Designing a helical minibinder against a Muribaculaceae RNA methyltransferase

The target is an RNA methyltransferase from Muribaculaceae, or possibly one domain of it, and the binder is a 64-residue protein with two helices. Every structure and binding outcome here is computed, not measured.

Target sequence: MQLTNQMRKDVAALDEARTRRQARLFKAEGQKCVNDTLGHFTLHSLYATAAWAEANDGLVSLAADRMAVVTRRDLERMSHLSTPPQVIAVYDMPKECIPSNIGVDNLALVLDCIQDPGNMGTIMRVADWFGVETVVCSADSADPYSPKAIMASMGSISRVRPVRTDIAGLLQKTEATVCGTFLDGTDLYRSDLPQSGVIVMGSEGHGISDSVASMVDMRLKIPAYPPERNGAESLNVGMATAIIMAEFRRRQMQ

Starting design: MSENEEYIAILEKQIARLDEAIEYLKKRMESGNLSEEEKKYIEQQFTLLIELKAKLEKDKEEAQ

A model of the two together, with the target as the first chain:
């Protein structure tokens, strides 16, 4: 495959969420990102230096006829990184297939307005670590396929693939117990947690939206420490997610 | 910033935030407001978070 000027512009434009949505494409930049993602998504195109191609026979074989050997200057113009990577992969956006009855036989994670790509990536890592495969986020959440979110996921995007959808509608349809985190909820450690269900995490500033809150069956909290401290507003949402997932899984190990 | 420098920055932030969660659990275990059974459960959660931290530290080491 030969690089054209239009291909270079199209890859560079994938930094923008609108372009990713319209093209149904996303990109992974750099040796680690490509190593973690190639073979896990449908490859549209791969752009690499000759040096990378010579050092990566197995990955070159996976790319097959979709690979272009390009210069470092070409990659610089296609990349969001200030130091150009040796490789960029472009993938088809995965099909969005969400069961209407999430959380029935497992744990599912629902993210309400998680807007920071770093937190989105961190939450993907936590979900991956604790074996939570169903992750859904609101339409106004950060795009899980943004370059920053993919990097922050540290490869978890290949196993945990958050889908942006109408989360209120989804929660209304499920038969599973819906747990949400609230400052006025019941102490997590003293609540009878279900073996399966949906766990809702809200934004750090606003928490869970009113429409989503109306769908919650169990209102939980991570208690402040010391307990008398009123100024403990919220933990970082990635850390709150880690604490909650660890407690659900801890009980399942008993 | 290079790929590796960006990964190290991400991991340092994730580790620092995980350390806050771990410190929260330590302080709760020390509070004296917990039964022995409750302390045992929090110790088990602490162990799970320490294992996650070990993974993040290994990732950081490999990015260097």

The site is mostly helical. The binder's first helix runs from the target's K32, M151 and M154, past M239 and I243, to a loop carrying P223 and Y225. The second returns across the target's Y189, R250, W129 and R125. Each variant is compared with the working design, meaning the best so far, which at first is the starting design.

N33L/Q44F is predicted to make the binder bind worse. In the binder's connecting loop, position 33 only grazes the target with either side chain. On the second helix, F44 gives up a hydrogen bond to target R250 and lies against R250 and M253, both of which binder L48 leaves for F130. Either swap could be responsible, and neither is kept.

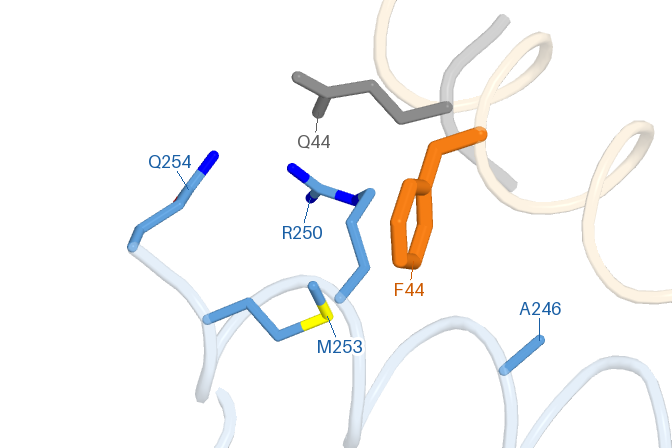
Q44F beside target R250 and M253, with the old side chain gray, the new one orange and target residues blue. These views use one predicted model apiece and draw its polar contacts as dashes; the text follows the consensus of the predictions, so the two can differ.

As I read the prediction, L25K/R28H is a large loss for binding. Late in the first helix, K25 gains a hydrogen bond to target Y189. H28 still touches that ring but lacks the arginine's salt bridge to target D187. A short, mostly uncharged histidine may be a poor substitute here, though burying a lysine could also cost something.

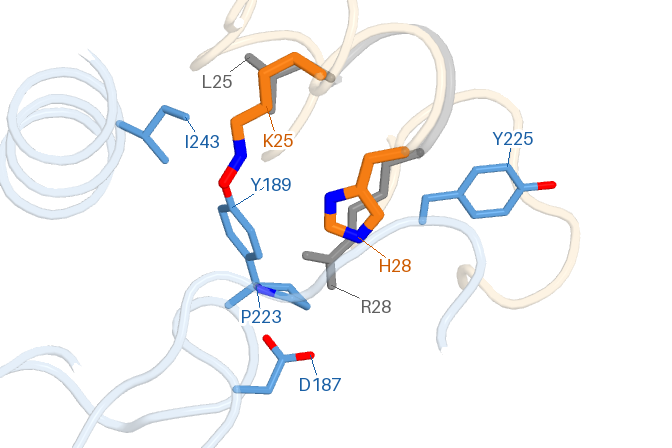
L25K and R28H with target D187, Y189 and Y225.

For Y24I/S31I, the predicted outcome is a large drop in affinity. Binder Y24 rests against target I222, Y225 and I243 and hydrogen-bonds to the P223 backbone. Isoleucine trades all that for a contact with L235, while I31 in the binder's loop adds target P226. I suspect the missing tyrosine, which offers both a broad ring and a polar tip.

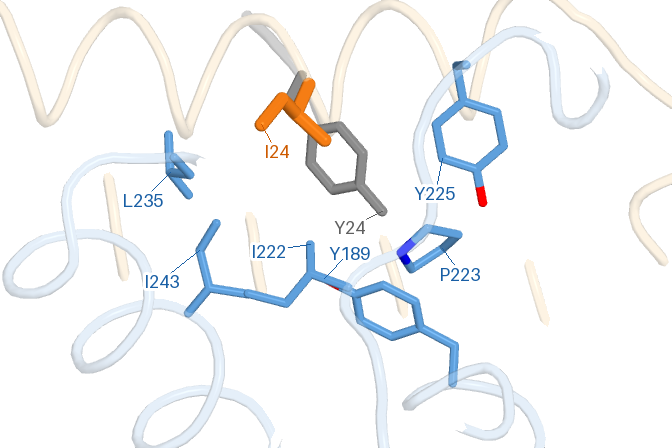
Y24I among target I222, P223, Y225, L235 and I243.

Q14M/R17Y probably leaves the binder holding on far less tightly, according to the prediction. Midway along the first helix, Q14 normally hydrogen-bonds to target R125 and the A152 backbone, and R17 to N119. Methionine cannot replace the glutamine's bonds, but the variant has no reliable placement on the target, so its contacts cannot be examined.

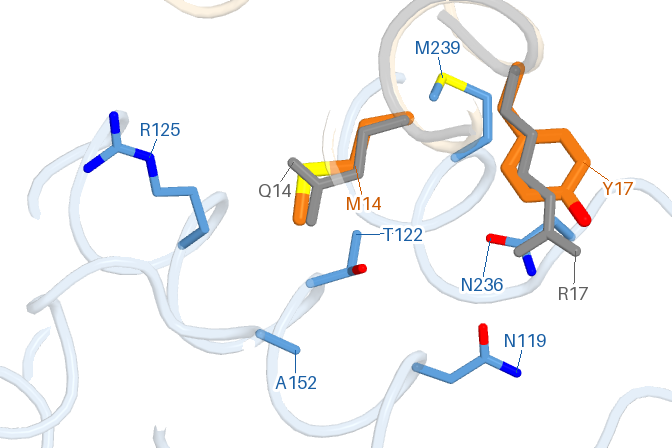
Q14M and R17Y near target N119, R125, A152 and M239.

Grafting A21M/E51R onto the working design greatly loosens its predicted grip. Again no convincing complex emerges. Binder E51 only skims target W129, whereas the small A21 fits against M239 and I243, so crowding by the methionine is a plausible cause.

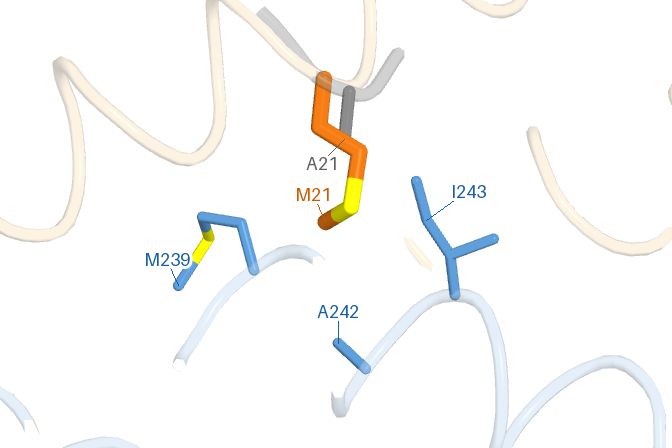
A21M with target M239, A242 and I243.

In the model, M1Q/Y7V/E51K/D59E probably leaves recognition of the target intact. At the binder's N-terminus, Q1 bonds to target Q86 in place of S82. V7 keeps target K32 and M154 but loses M151. On the second helix, K51 remains peripheral and E59 preserves the salt bridge to target R125. These positions appear forgiving, unless the effects cancel, and the working design stays as it is.

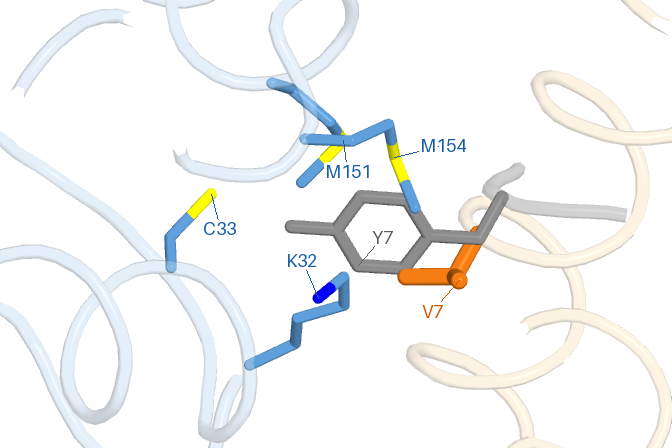
Y7V beside target K32, M151 and M154.

L18Y/L52Y is expected to make the binder bind much worse. Binder L18 sits at the edge of target M239, and L52 leans on W129. The tyrosines may be hard to accommodate together, or may bury unpaired hydroxyls, but the predicted arrangement is too uncertain to tell.

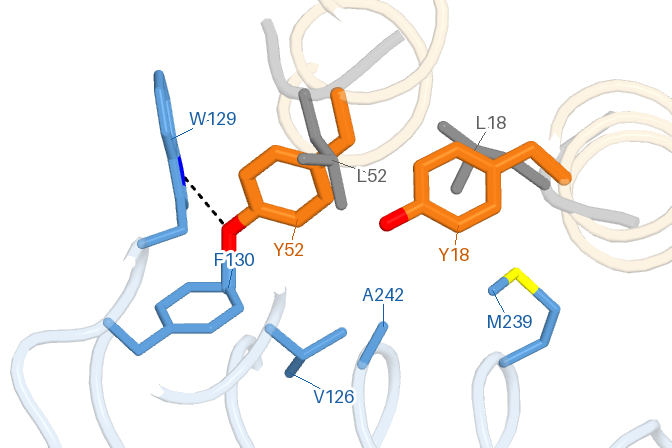
L18Y and L52Y near target V126, W129, F130 and M239.

I read E38P/L48F as a large predicted loss for binding. Proline removes the salt bridge from binder E38 to target R190 and may disturb the start of the second helix. F48 keeps target A246 and R250 and exchanges M253 for F130. That looks like a reasonable trade, which leaves me more suspicious of the proline.

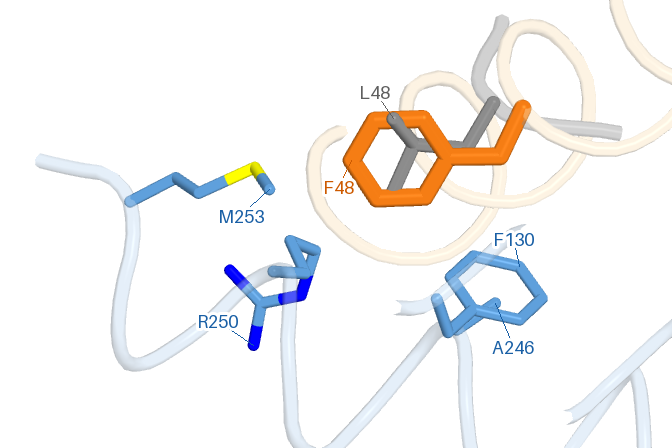
L48F among target F130, A246, R250 and M253.

With L18F/R28K, the forecast is a steep loss of affinity. F18 settles against target M239, but K28 drifts from D187 and Y189 and only brushes the loop around A224. Binder Y24 also loses target Y225, and Q44 and Q45 lose hydrogen bonds to R250 and the I243 backbone. Although lysine retains the charge, arginine's reach and flat end may help seat this part of the binder.

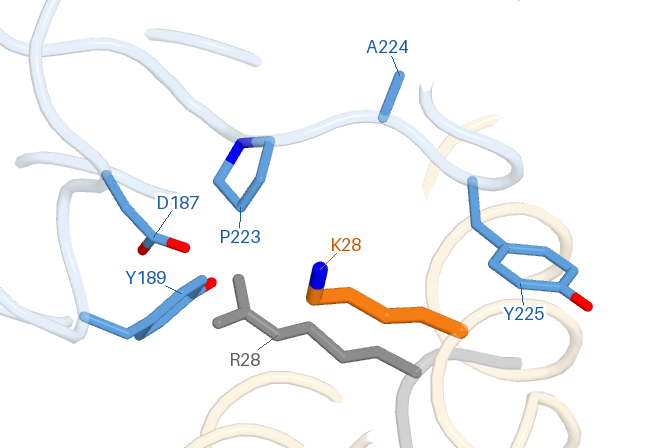
R28K with target D187, Y189 and the P223 to Y225 stretch.

E38P/Y41W probably leaves the modelled binder attached less tightly. W41 reproduces the tyrosine's contacts with target R250, while P38 again forfeits the salt bridge to R190. Both variants with this proline fall back, which points to it without separating lost charge from altered helix geometry.

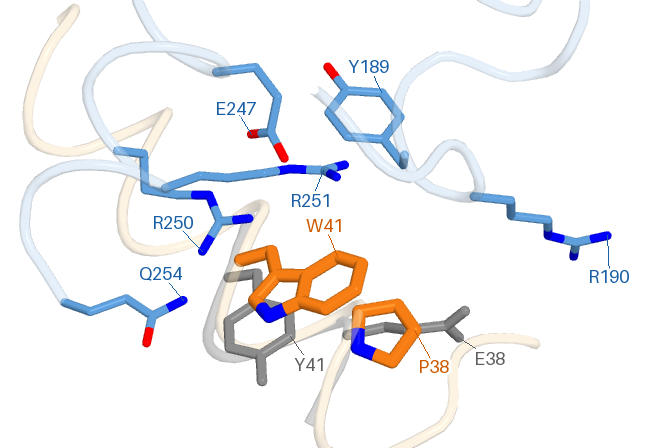
E38P and Y41W near target Y189, R190 and R250.

Adding Q44F/D59E to the working design improves its predicted grip. F44 again covers target R250 and M253, where a ring suits the flat guanidinium and the greasy methionine, and binder L48 again shifts toward F130. E59 keeps the salt bridge to target R125 with a longer arm. Both swaps appeared earlier without a gain, so their company evidently matters, and N33L may have been the earlier liability. This pair is carried forward.

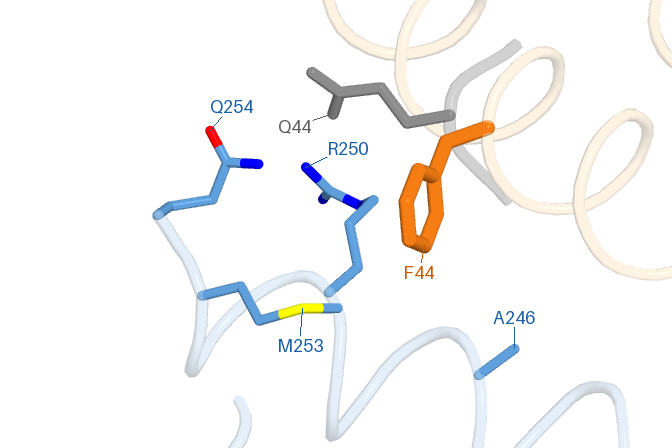
Q44F with target A246, R250, M253 and Q254.

By the model's account, M1S/E20R/Y41W/Q45F probably impairs recognition severely. Positions 1 and 20 lie at the margins, near target S82 and L235, while binder Y41 and Q45 both meet target Y189. Phenylalanine cannot make Q45's hydrogen bond to that residue, and neighbouring large rings could crowd it. With no dependable complex to inspect, that remains a guess.

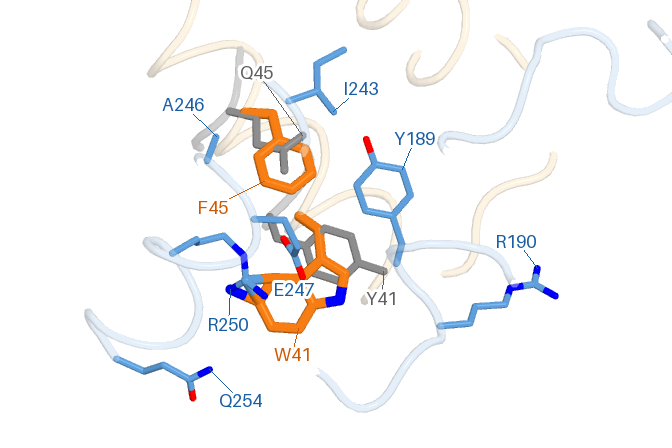
Y41W and Q45F near target Y189, I243, E247 and R250.

E6I/L11I/R17L/L18W makes the binder bind no differently in the prediction. On the first helix, I6 and I11 stay on target M151 and M154. L17 loses the hydrogen bond to target N119 but keeps N236 and M239, and W18 extends to T122 and V126. So position 18 can take a large ring, at least beside L17, and bulk alone does not explain the earlier losses there. The extra contact brings no net gain, and the swaps are set aside.

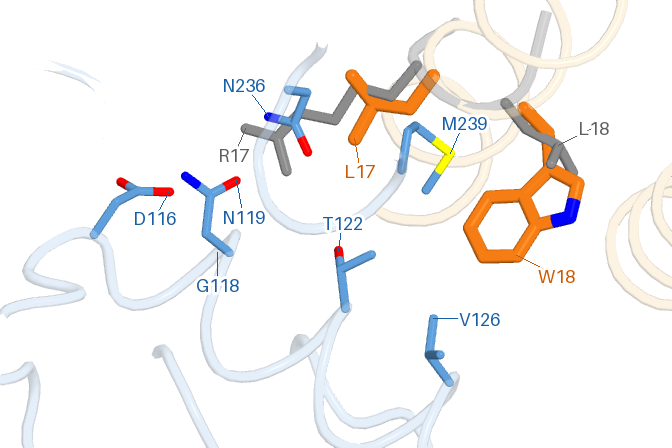
R17L and L18W with target N119, T122, V126, N236 and M239.

To my eye, R17V/Y41R is a large predicted gain for binding. V17 also gives up target N119, but nestles against N236, G238 and M239. A compact side chain may fit well over the glycine, where the target backbone is exposed. R41 lies against target R250 despite their like charges, so its contacts offer no clear explanation. The credit cannot be divided, and both swaps enter the working design.

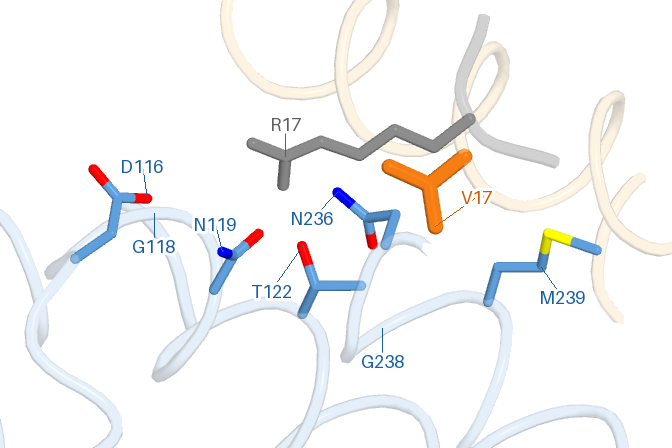
R17V beside target N236, G238 and M239.

The predicted outcome of S2T/L49V/E51G/L56M is a gain of affinity. T2 rests on target T83, M56 takes over the leucine's contact with R125, and G51 stays marginal. V49 actually withdraws from target F130, A242 and A246. Elsewhere, binder L48 gains a backbone hydrogen bond to target W129, I42 meets Y189, and S31 bonds to Y225. Smaller side chains may let the second helix settle differently, though no single swap can be credited. All four are kept.

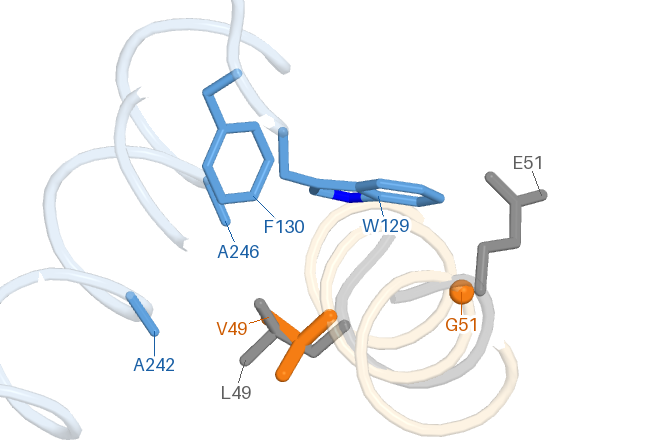
L49V and E51G near target W129, F130, A242 and A246.

V17T/E20M probably leaves the binder bound just as tightly, going by the prediction. T17, similar in shape to valine, stays over target G238 and M239, while M20 picks up the N236 contact that position 17 loses. Shape may count for more than strict hydrophobicity at 17. The working design is unchanged.

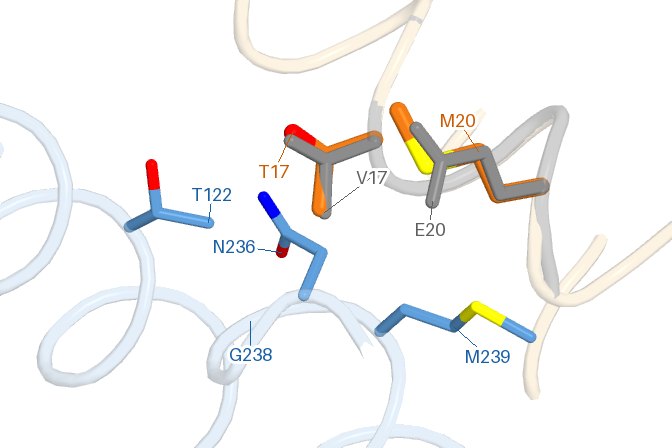
V17T and E20M with target N236, G238 and M239.

Introducing Y24N/R28K/F44W/E59Q sharply weakens the working design's predicted grip. N24 retains only target I243, and binder S31 loses its hold on Y225. W44 still covers target R250 and M253, while Q59 reduces the R125 salt bridge to a hydrogen bond. K28 forms a salt bridge to target D187, which R28 no longer makes in the working design, so that bridge alone does not secure a good outcome. Losing Y24 is my main suspect, as before.

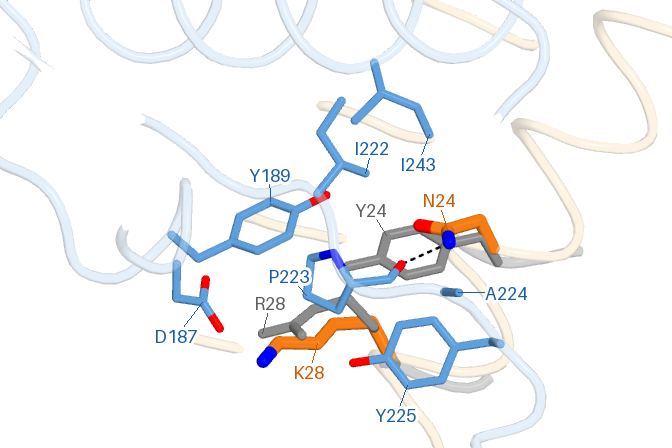
Y24N and R28K among target D187, Y189, P223, Y225 and I243.

The best design overall therefore carries S2T/R17V/Y41R/Q44F/L49V/E51G/L56M/D59E. It is predicted to bind far better than the starting design, with a confidently modelled interface.

Final design: MTENEEYIAILEKQIAVLDEAIEYLKKRMESGNLSEEEKKRIEFQFTLVIGLKAKMEKEKEEAQ

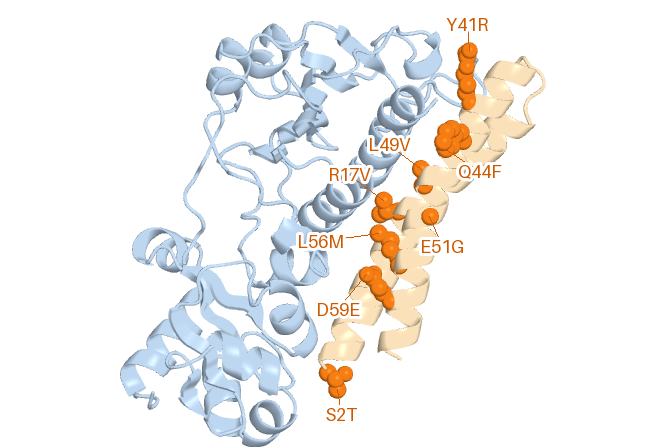
The final complex, with the target pale blue, the binder pale orange and side chains that differ from the start as orange spheres.

What the predictions favor on the first helix is a tyrosine at 24, filling the space by target I222, Y225 and I243 and bonding to the P223 backbone, with arginine at 28 against target Y189 and Y225. They favor a compact, branched residue at 17 over target G238, a small one at 21, and glutamine at 14 to bond with target R125 and A152. Nonpolar side chains at binder positions 7, 10 and 11 cover target M151 and M154.

On the second helix, the favored arrangement has phenylalanine at 44 over target R250 and M253, glutamine at 45 bonding to Y189, leucines at 48 and 52 by F130 and W129, and an acid at 59 facing R125. Arginine at 41 and small residues at 49 and 51 accompany the predicted gains, for less obvious reasons. The predictions argue against replacing binder Y24 or R28, putting proline at 38, or adding bulk at 21, 45 or 52. Since every swap came with others, these preferences are inferences, firmest where separate variants agree.